User: This site on an ATP-binding protein from Pseudonocardia mixes greasy leucines and methionines with charged side chains. How can a helical minibinder cover the former while satisfying the latter?

The target is: MNDGRTLSHGGTPRLRLRHRADPVELGRIRRHIAGWARRSGVPEDVTMDLQLAVGEAVANGVEHAYGSGGAGTVEVDVAVRDEPPVAVVVRVTDHGTWRTAPAATGYRGRGLLMIERLAQQVRVLPSSGGTEVCFEIRYPG

The starting binder is: MSELEEVEAAFAEFLREKREGSPPGIMRAFKAFAKAFQALSQSDDPEDRELADRRADEVLELLN

Predicted structure:
Amino acid sequence: MNDGRTLSHGGTPRLRLRHRADPVELGRIRRHIAGWARRSGVPEDVTMDLQLAVGEAVANGVEHAYGSGGAGTVEVDVAVRDEPPVAVVVRVTDHGTWRTAPAATGYRGRGLLMIERLAQQVRVLPSSGGTEVCFEIRYPG
Amino acid sequence: MSELEEVEAAFAEFLREKREGSPPGIMRAFKAFAKAFQALSQSDDPEDRELADRRADEVLELLN
């Protein structure tokens, strides 16, 4: 019986977070991500890069999803891909209200440029209620 | 050291590495700057946030 070695919820390590799209939540999200990454065996230098890249992606999603009424959510999905190339795979999705934020400034462009220096396969995709930022941080397993 | 002082110190070190360092040293300095930038960007003081943005723009331009 191999129950201890084969029993896993969903197989590879995964974390899903859902938070209000609010700048005060950024610290909590980063701390959760870092704790999860360390428990999942992600090397410390990758964990630090992950925190930075997720931080930028969440900040961008907060600005994009934020309406004049201040409503919206952000979801962060992270998972380890344990087959080559080994990576932490990230998806940050904003679920703003249907109200469009007035006059967002150019801060989103800066954040995406920073993510591109930290991560690979960076994509920004529209979704029906917001925007999805996807990327991965590869490391030698 | 205050968050503002940390950003300025990380920026100065990035400039030093960009001028004199190796590519791995420059990237380490960039990452240290990015961490300080994120902290200062959360400040309640709009002057802090403006400084962070200005330094980030300068760093990104130099990496270009």

Advisor: Burying nonpolar surface generally helps, but taking water from a charge is costly unless a partner replaces it. All structures and outcomes here are computed predictions, and none has been measured.

User: The first trial puts arginine in place of Ser41, which sits on the binder's second helix without a lasting target contact. What happens?

Advisor: Computed binding goes up, and this becomes the working design, against which new mutations are compared. Arg41 forms a salt bridge with target Glu63, which probably outweighs repulsion from nearby target Arg110.

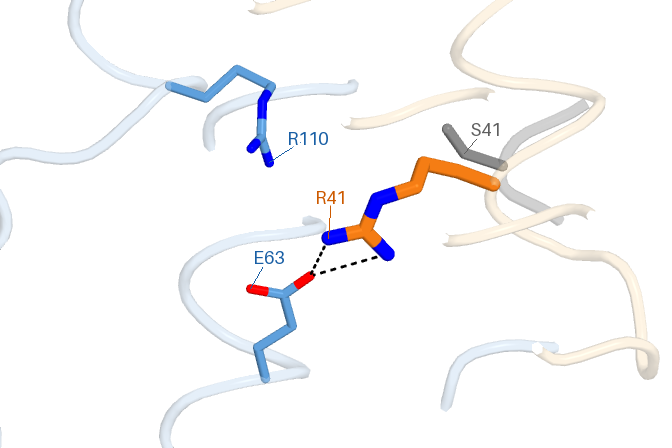
Arginine in place of Ser41, with the old side chain gray, the new one orange, and target Glu63 and Arg110 blue. Each close-up shows one of several predicted models, with close polar atoms joined by dashes; a bond that most other predictions lack is treated as absent in the text.

User: What about proline in place of Lys31 and phenylalanine in place of Asp53?

Advisor: Lys31, on the second helix, pairs with target Asp49 and touches target Leu52 and Leu118. Asp53, on the third, pairs with target Arg110. The variant ranks far lower, with no reliable pose. Lost salt bridges or a helix disrupted by proline could be responsible.

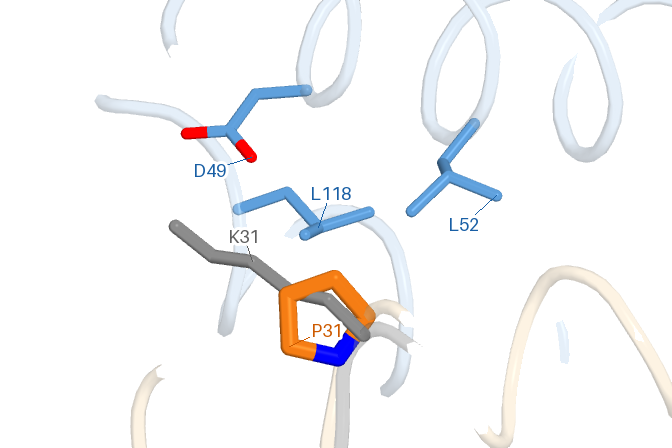
Proline in place of Lys31, overlaid on the earlier pose, with target Asp49, Leu52 and Leu118.

User: On the binder's third helix, Ala56 touches target Arg110 and Leu63 touches target Arg117. Suppose we put valine in place of Ala56 and glutamine in place of Leu63?

Advisor: Computed binding goes down. Both keep their partners and Val56 adds target Memethionine contact at Met114, but binder Phe37 loses its packing against target Arg110 and Met114. Crowding is plausible, though this trial cannot separate the mutations.

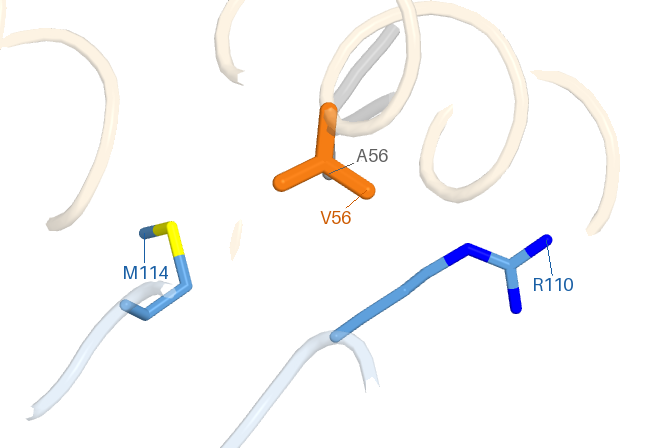
Valine in place of Ala56, with target Arg110 and Met114.

User: And leucine in place of Glu8, on the first helix, which has no regular target partner?

Advisor: It ranks lower. Leu8 has no partner either, and although binder Phe33 gains packing against target Met114, the contacts do not explain the decline.

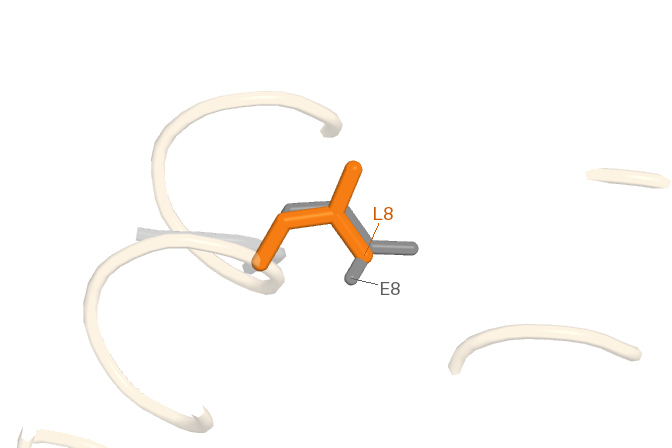
Leucine in place of Glu8, with no target residue near enough to draw.

User: How does glutamate in place of Gln42 fare? That second-helix glutamine rests against target Leu26.

Advisor: Computed binding is about level, so the mutation is not kept. Glu42 retains that contact and bridges to target Arg30, while binder Arg41 switches from target Glu63 to Glu56, away from target Arg110. The rearrangement brings no evident net gain.

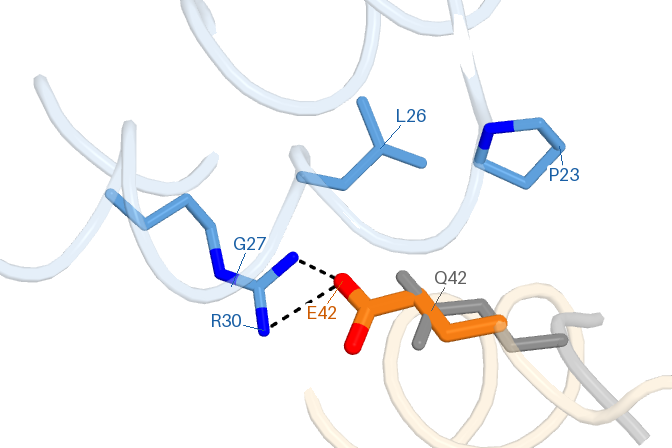
Glutamate in place of Gln42, with target Leu26 and Arg30.

User: Now take glutamate in place of Gln42 together with tyrosine in place of Phe37, whose ring extends from the second helix onto target Arg110 and Met114.

Advisor: The pair is computed to be favorable, and both join Arg41 in the working design. Tyr37 keeps the ring's contacts, the same salt bridge rearrangement appears, and binder Lys35 meets target Met48. Since glutamate alone changed little, tyrosine seems to matter, by itself or in combination, though no hydrogen bond to the target explains why.

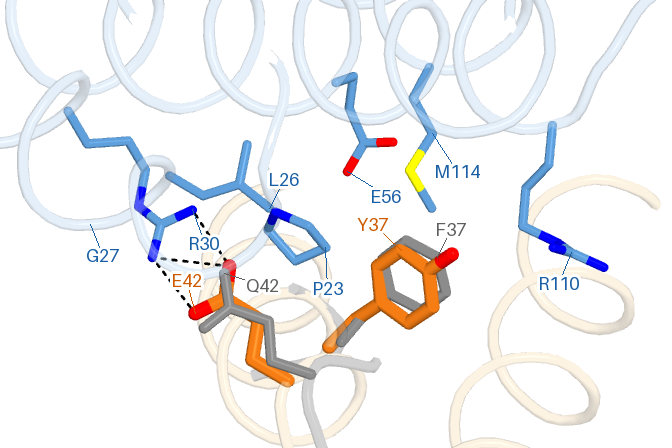
Tyrosine in place of Phe37 and glutamate in place of Gln42, with target Leu26, Arg30, Glu56, Arg110 and Met114.

User: Binder Glu42 now engages target Leu26 and Arg30. What does alanine in place of Glu42 do?

Advisor: The design ranks lower. Alanine reaches neither partner, and a new hydrogen bond from binder Gln38 to target Arg30 does not compensate. As glutamine and glutamate ranked alike earlier, reach may matter as much as charge.

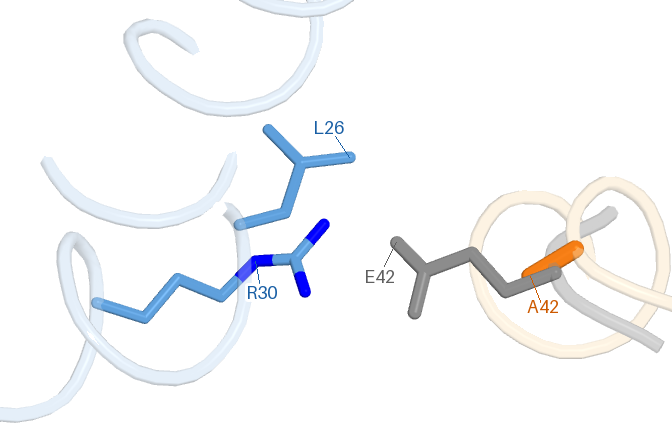
Alanine in place of Glu42, with target Leu26 and Arg30.

User: And methionine in place of Arg41, currently paired with target Glu56?

Advisor: Computed binding goes down sharply. Met41 finds no lasting partner. Like the original serine it is uncharged, suggesting that this position needs positive charge as well as length.

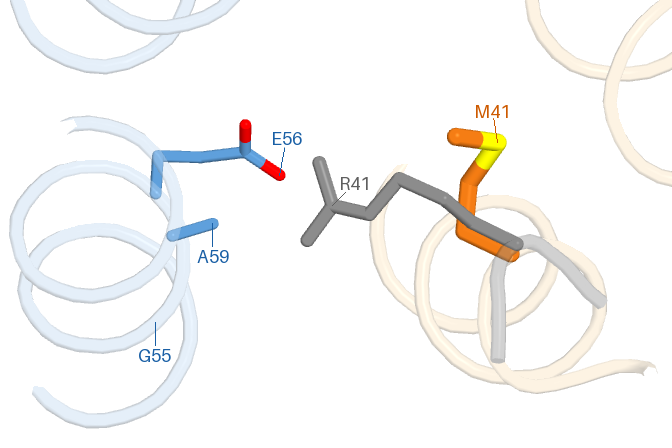
Methionine in place of Arg41, with target Gly55, Glu56 and Ala59.

User: What about valine in place of Ala56 alone, where alanine lies against target Arg110?

Advisor: That is computed to be strongly unfavorable. Valine again adds target Met114, while binder Tyr37 loses target Arg110. The branched side chain probably displaces the neighboring ring, echoing the earlier valine trial.

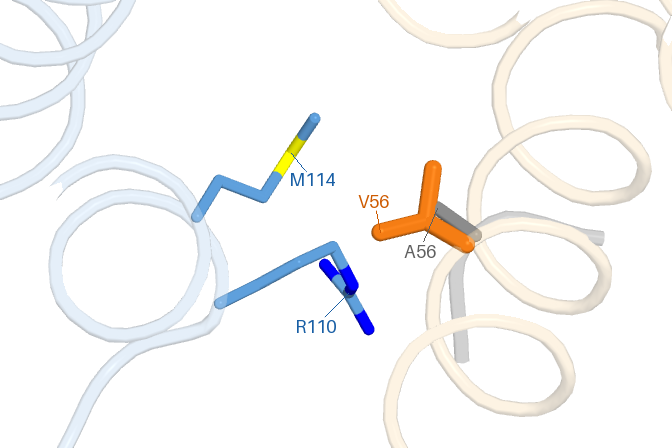
Valine in place of Ala56, beside target Arg110 and Met114.

User: Binder Leu60, on the third helix, nestles among target Arg110, Leu113 and Met114. How does arginine in place of Leu60 compare?

Advisor: It ranks far lower. Arg60 gains a salt bridge with target Glu56 but gives up target Leu113, and binder Tyr37 and Asp53 stop packing against target Arg110. The new charge pair apparently cannot repay the disturbed nonpolar fit.

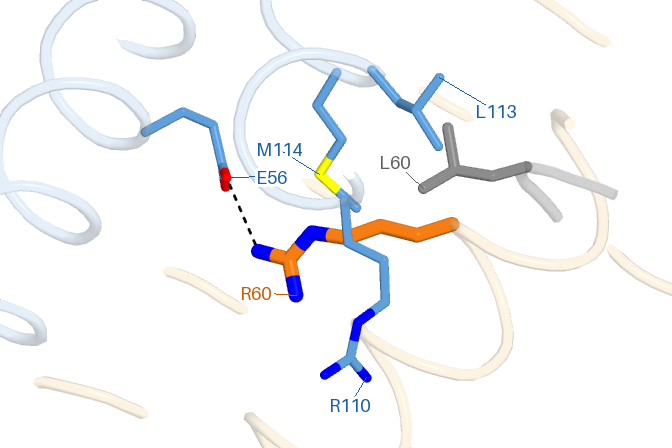
Arginine in place of Leu60, with target Glu56, Arg110, Leu113 and Met114.

User: What follows from serine in place of Asp57 with arginine in place of Leu63?

Advisor: On the third helix, Asp57 bridges to target Arg110, while Leu63 lies against target Arg117 and hydrogen bonds to it through the backbone. Computed binding goes down steeply. Ser57 offers a hydrogen bond instead of the salt bridge, and Arg63 disengages, perhaps repelled by the target arginine. Either loss could contribute.

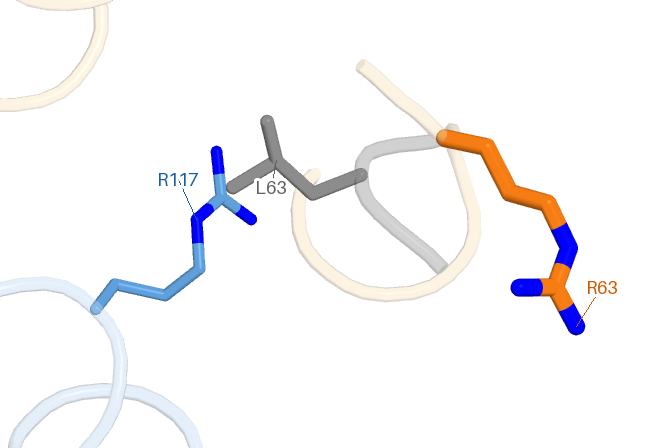
Arginine in place of Leu63, with target Arg117.

User: Consider asparagine in place of Tyr37 and proline in place of Ala56. Both old residues touch target Arg110, and the tyrosine also covers target Met114.

Advisor: Together they are computed to be very unfavorable. Asn37 loses both partners, while Pro56 touches them. Removing the ring and putting proline in a helix are both plausible costs, and neither is isolated.

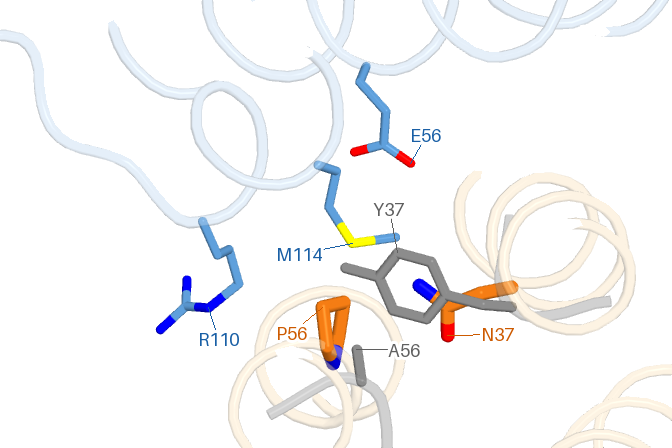
Proline in place of Ala56 and asparagine in place of Tyr37, with target Glu56, Arg110 and Met114.

User: What about tyrosine in place of Phe30, the second-helix ring lying across target Met114, Arg117 and Leu118?

Advisor: It ranks about the same, so Phe30 stays. Tyr30 preserves the packing and hydrogen bonds to the backbone of target Met114, which may only repay the cost of taking water from its hydroxyl.

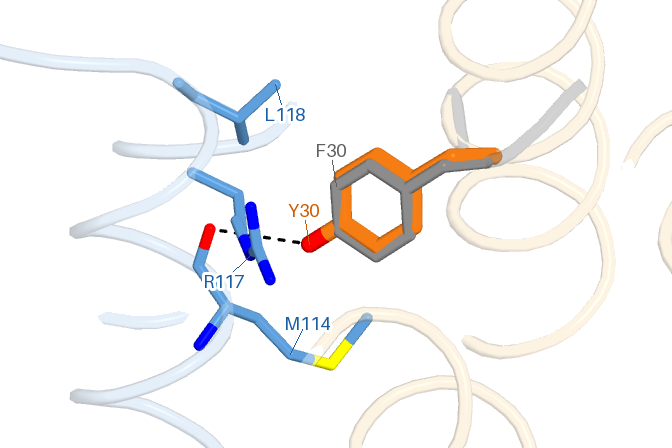
Tyrosine in place of Phe30, with target Met114, Arg117 and Leu118.

User: And asparagine in place of Gln38?

Advisor: From the second helix, Gln38 touches target Leu52 and hydrogen bonds to its backbone and to target Glu56. The variant ranks far lower. Asn38 only grazes those residues and target Arg30, probably because a side chain one carbon shorter cannot position the same amide.

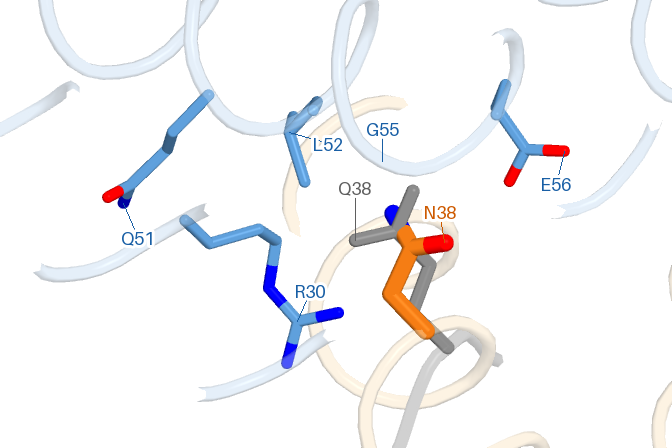
Asparagine in place of Gln38, with target Arg30, Leu52 and Glu56.

User: Binder Phe33, on the same helix, just brushes target Met114. What happens with glutamine in place of Phe33?

Advisor: Computed binding goes down. Gln33 makes no persistent target contact. So little is lost directly that the ring's role may be to support the binder's own packing.

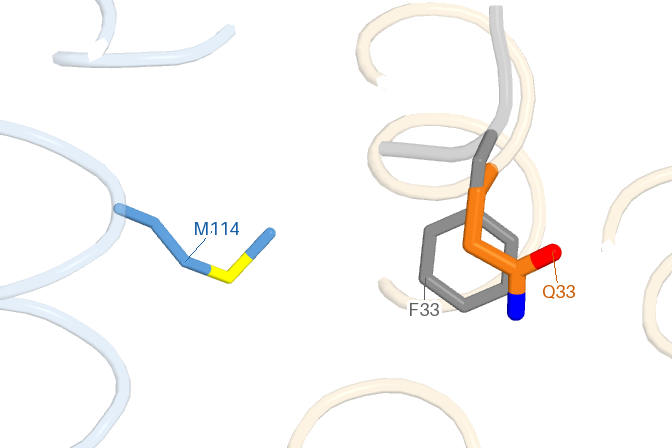
Glutamine in place of Phe33, with target Met114.

User: How about tryptophan in place of Tyr37, over target Arg110 and Met114, with methionine in place of Arg41, the partner of target Glu56?

Advisor: This is computed to be highly unfavorable. Trp37 keeps the ring's contacts and adds target Glu56, but the salt bridge disappears. Methionine alone ranked far lower too, so tryptophan's own effect remains unknown.

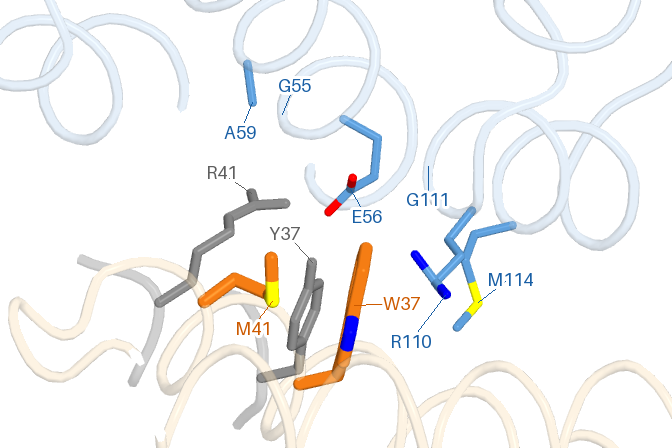
Tryptophan in place of Tyr37 and methionine in place of Arg41, with target Glu56, Arg110 and Met114.

User: And leucine in place of Lys35, which touches target Met48 from the second helix, with glutamine in place of Leu63, against target Arg117?

Advisor: The combination ranks much lower. Leu35 shifts to target Leu52, and binder Lys31 loses packing against target Asp49. Gln63 still touches and hydrogen bonds to target Arg117, but no longer through its backbone. Either rearrangement might be costly.

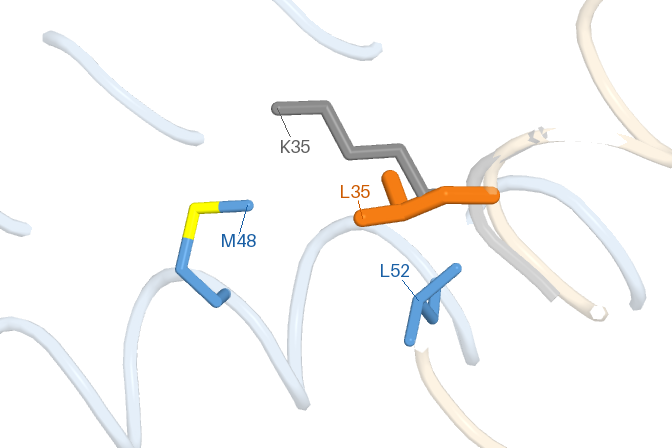
Leucine in place of Lys35, with target Met48 and Leu52.

User: Which design ranks highest overall?

Advisor: The working design with tyrosine in place of Phe37, arginine in place of Ser41 and glutamate in place of Gln42. It ranks far higher than the start, and its interface is predicted with confidence.

Its sequence is: MSELEEVEAAFAEFLREKREGSPPGIMRAFKAFAKAYQALRESDDPEDRELADRRADEVLELLN

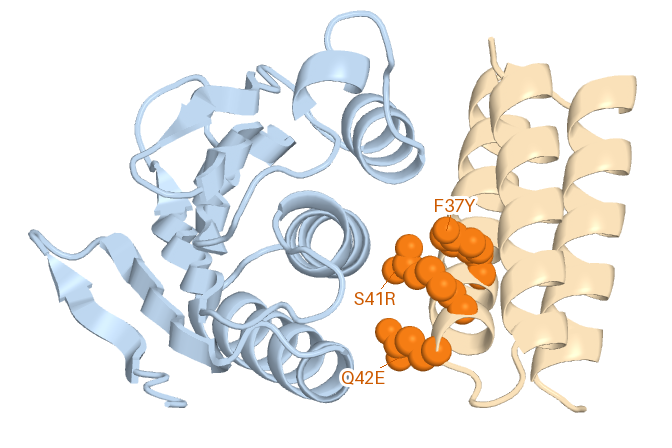
The final complex, with the target pale blue, the binder pale orange, and side chains changed from the start as orange spheres.

User: What does this target want from a binder?

Advisor: The predictions favor covering target Met114 and its neighbors with aromatic rings at binder positions 30, 33 and 37 and leucine at 60, with a small alanine at 56 leaving room. Binder Leu63 meets target Arg117, while binder Ala34 and the long amide of Gln38 meet target Leu52.

Around that packing, they favor complementary charges: binder Arg41 with target Glu56, binder Glu42 with target Arg30, binder Lys31 with target Asp49, and binder Asp53 and Asp57 with target Arg110. Support is clearest for Arg41, whereas Lys31, Asp53 and Asp57 were changed only alongside other mutations.

In the binder, the predictions argue against shortening positions 38 or 42, neutralizing 41, branching at 56, placing arginine at 60 and, less certainly, putting proline in the contacting helices. They favor new contacts that leave the existing packing intact.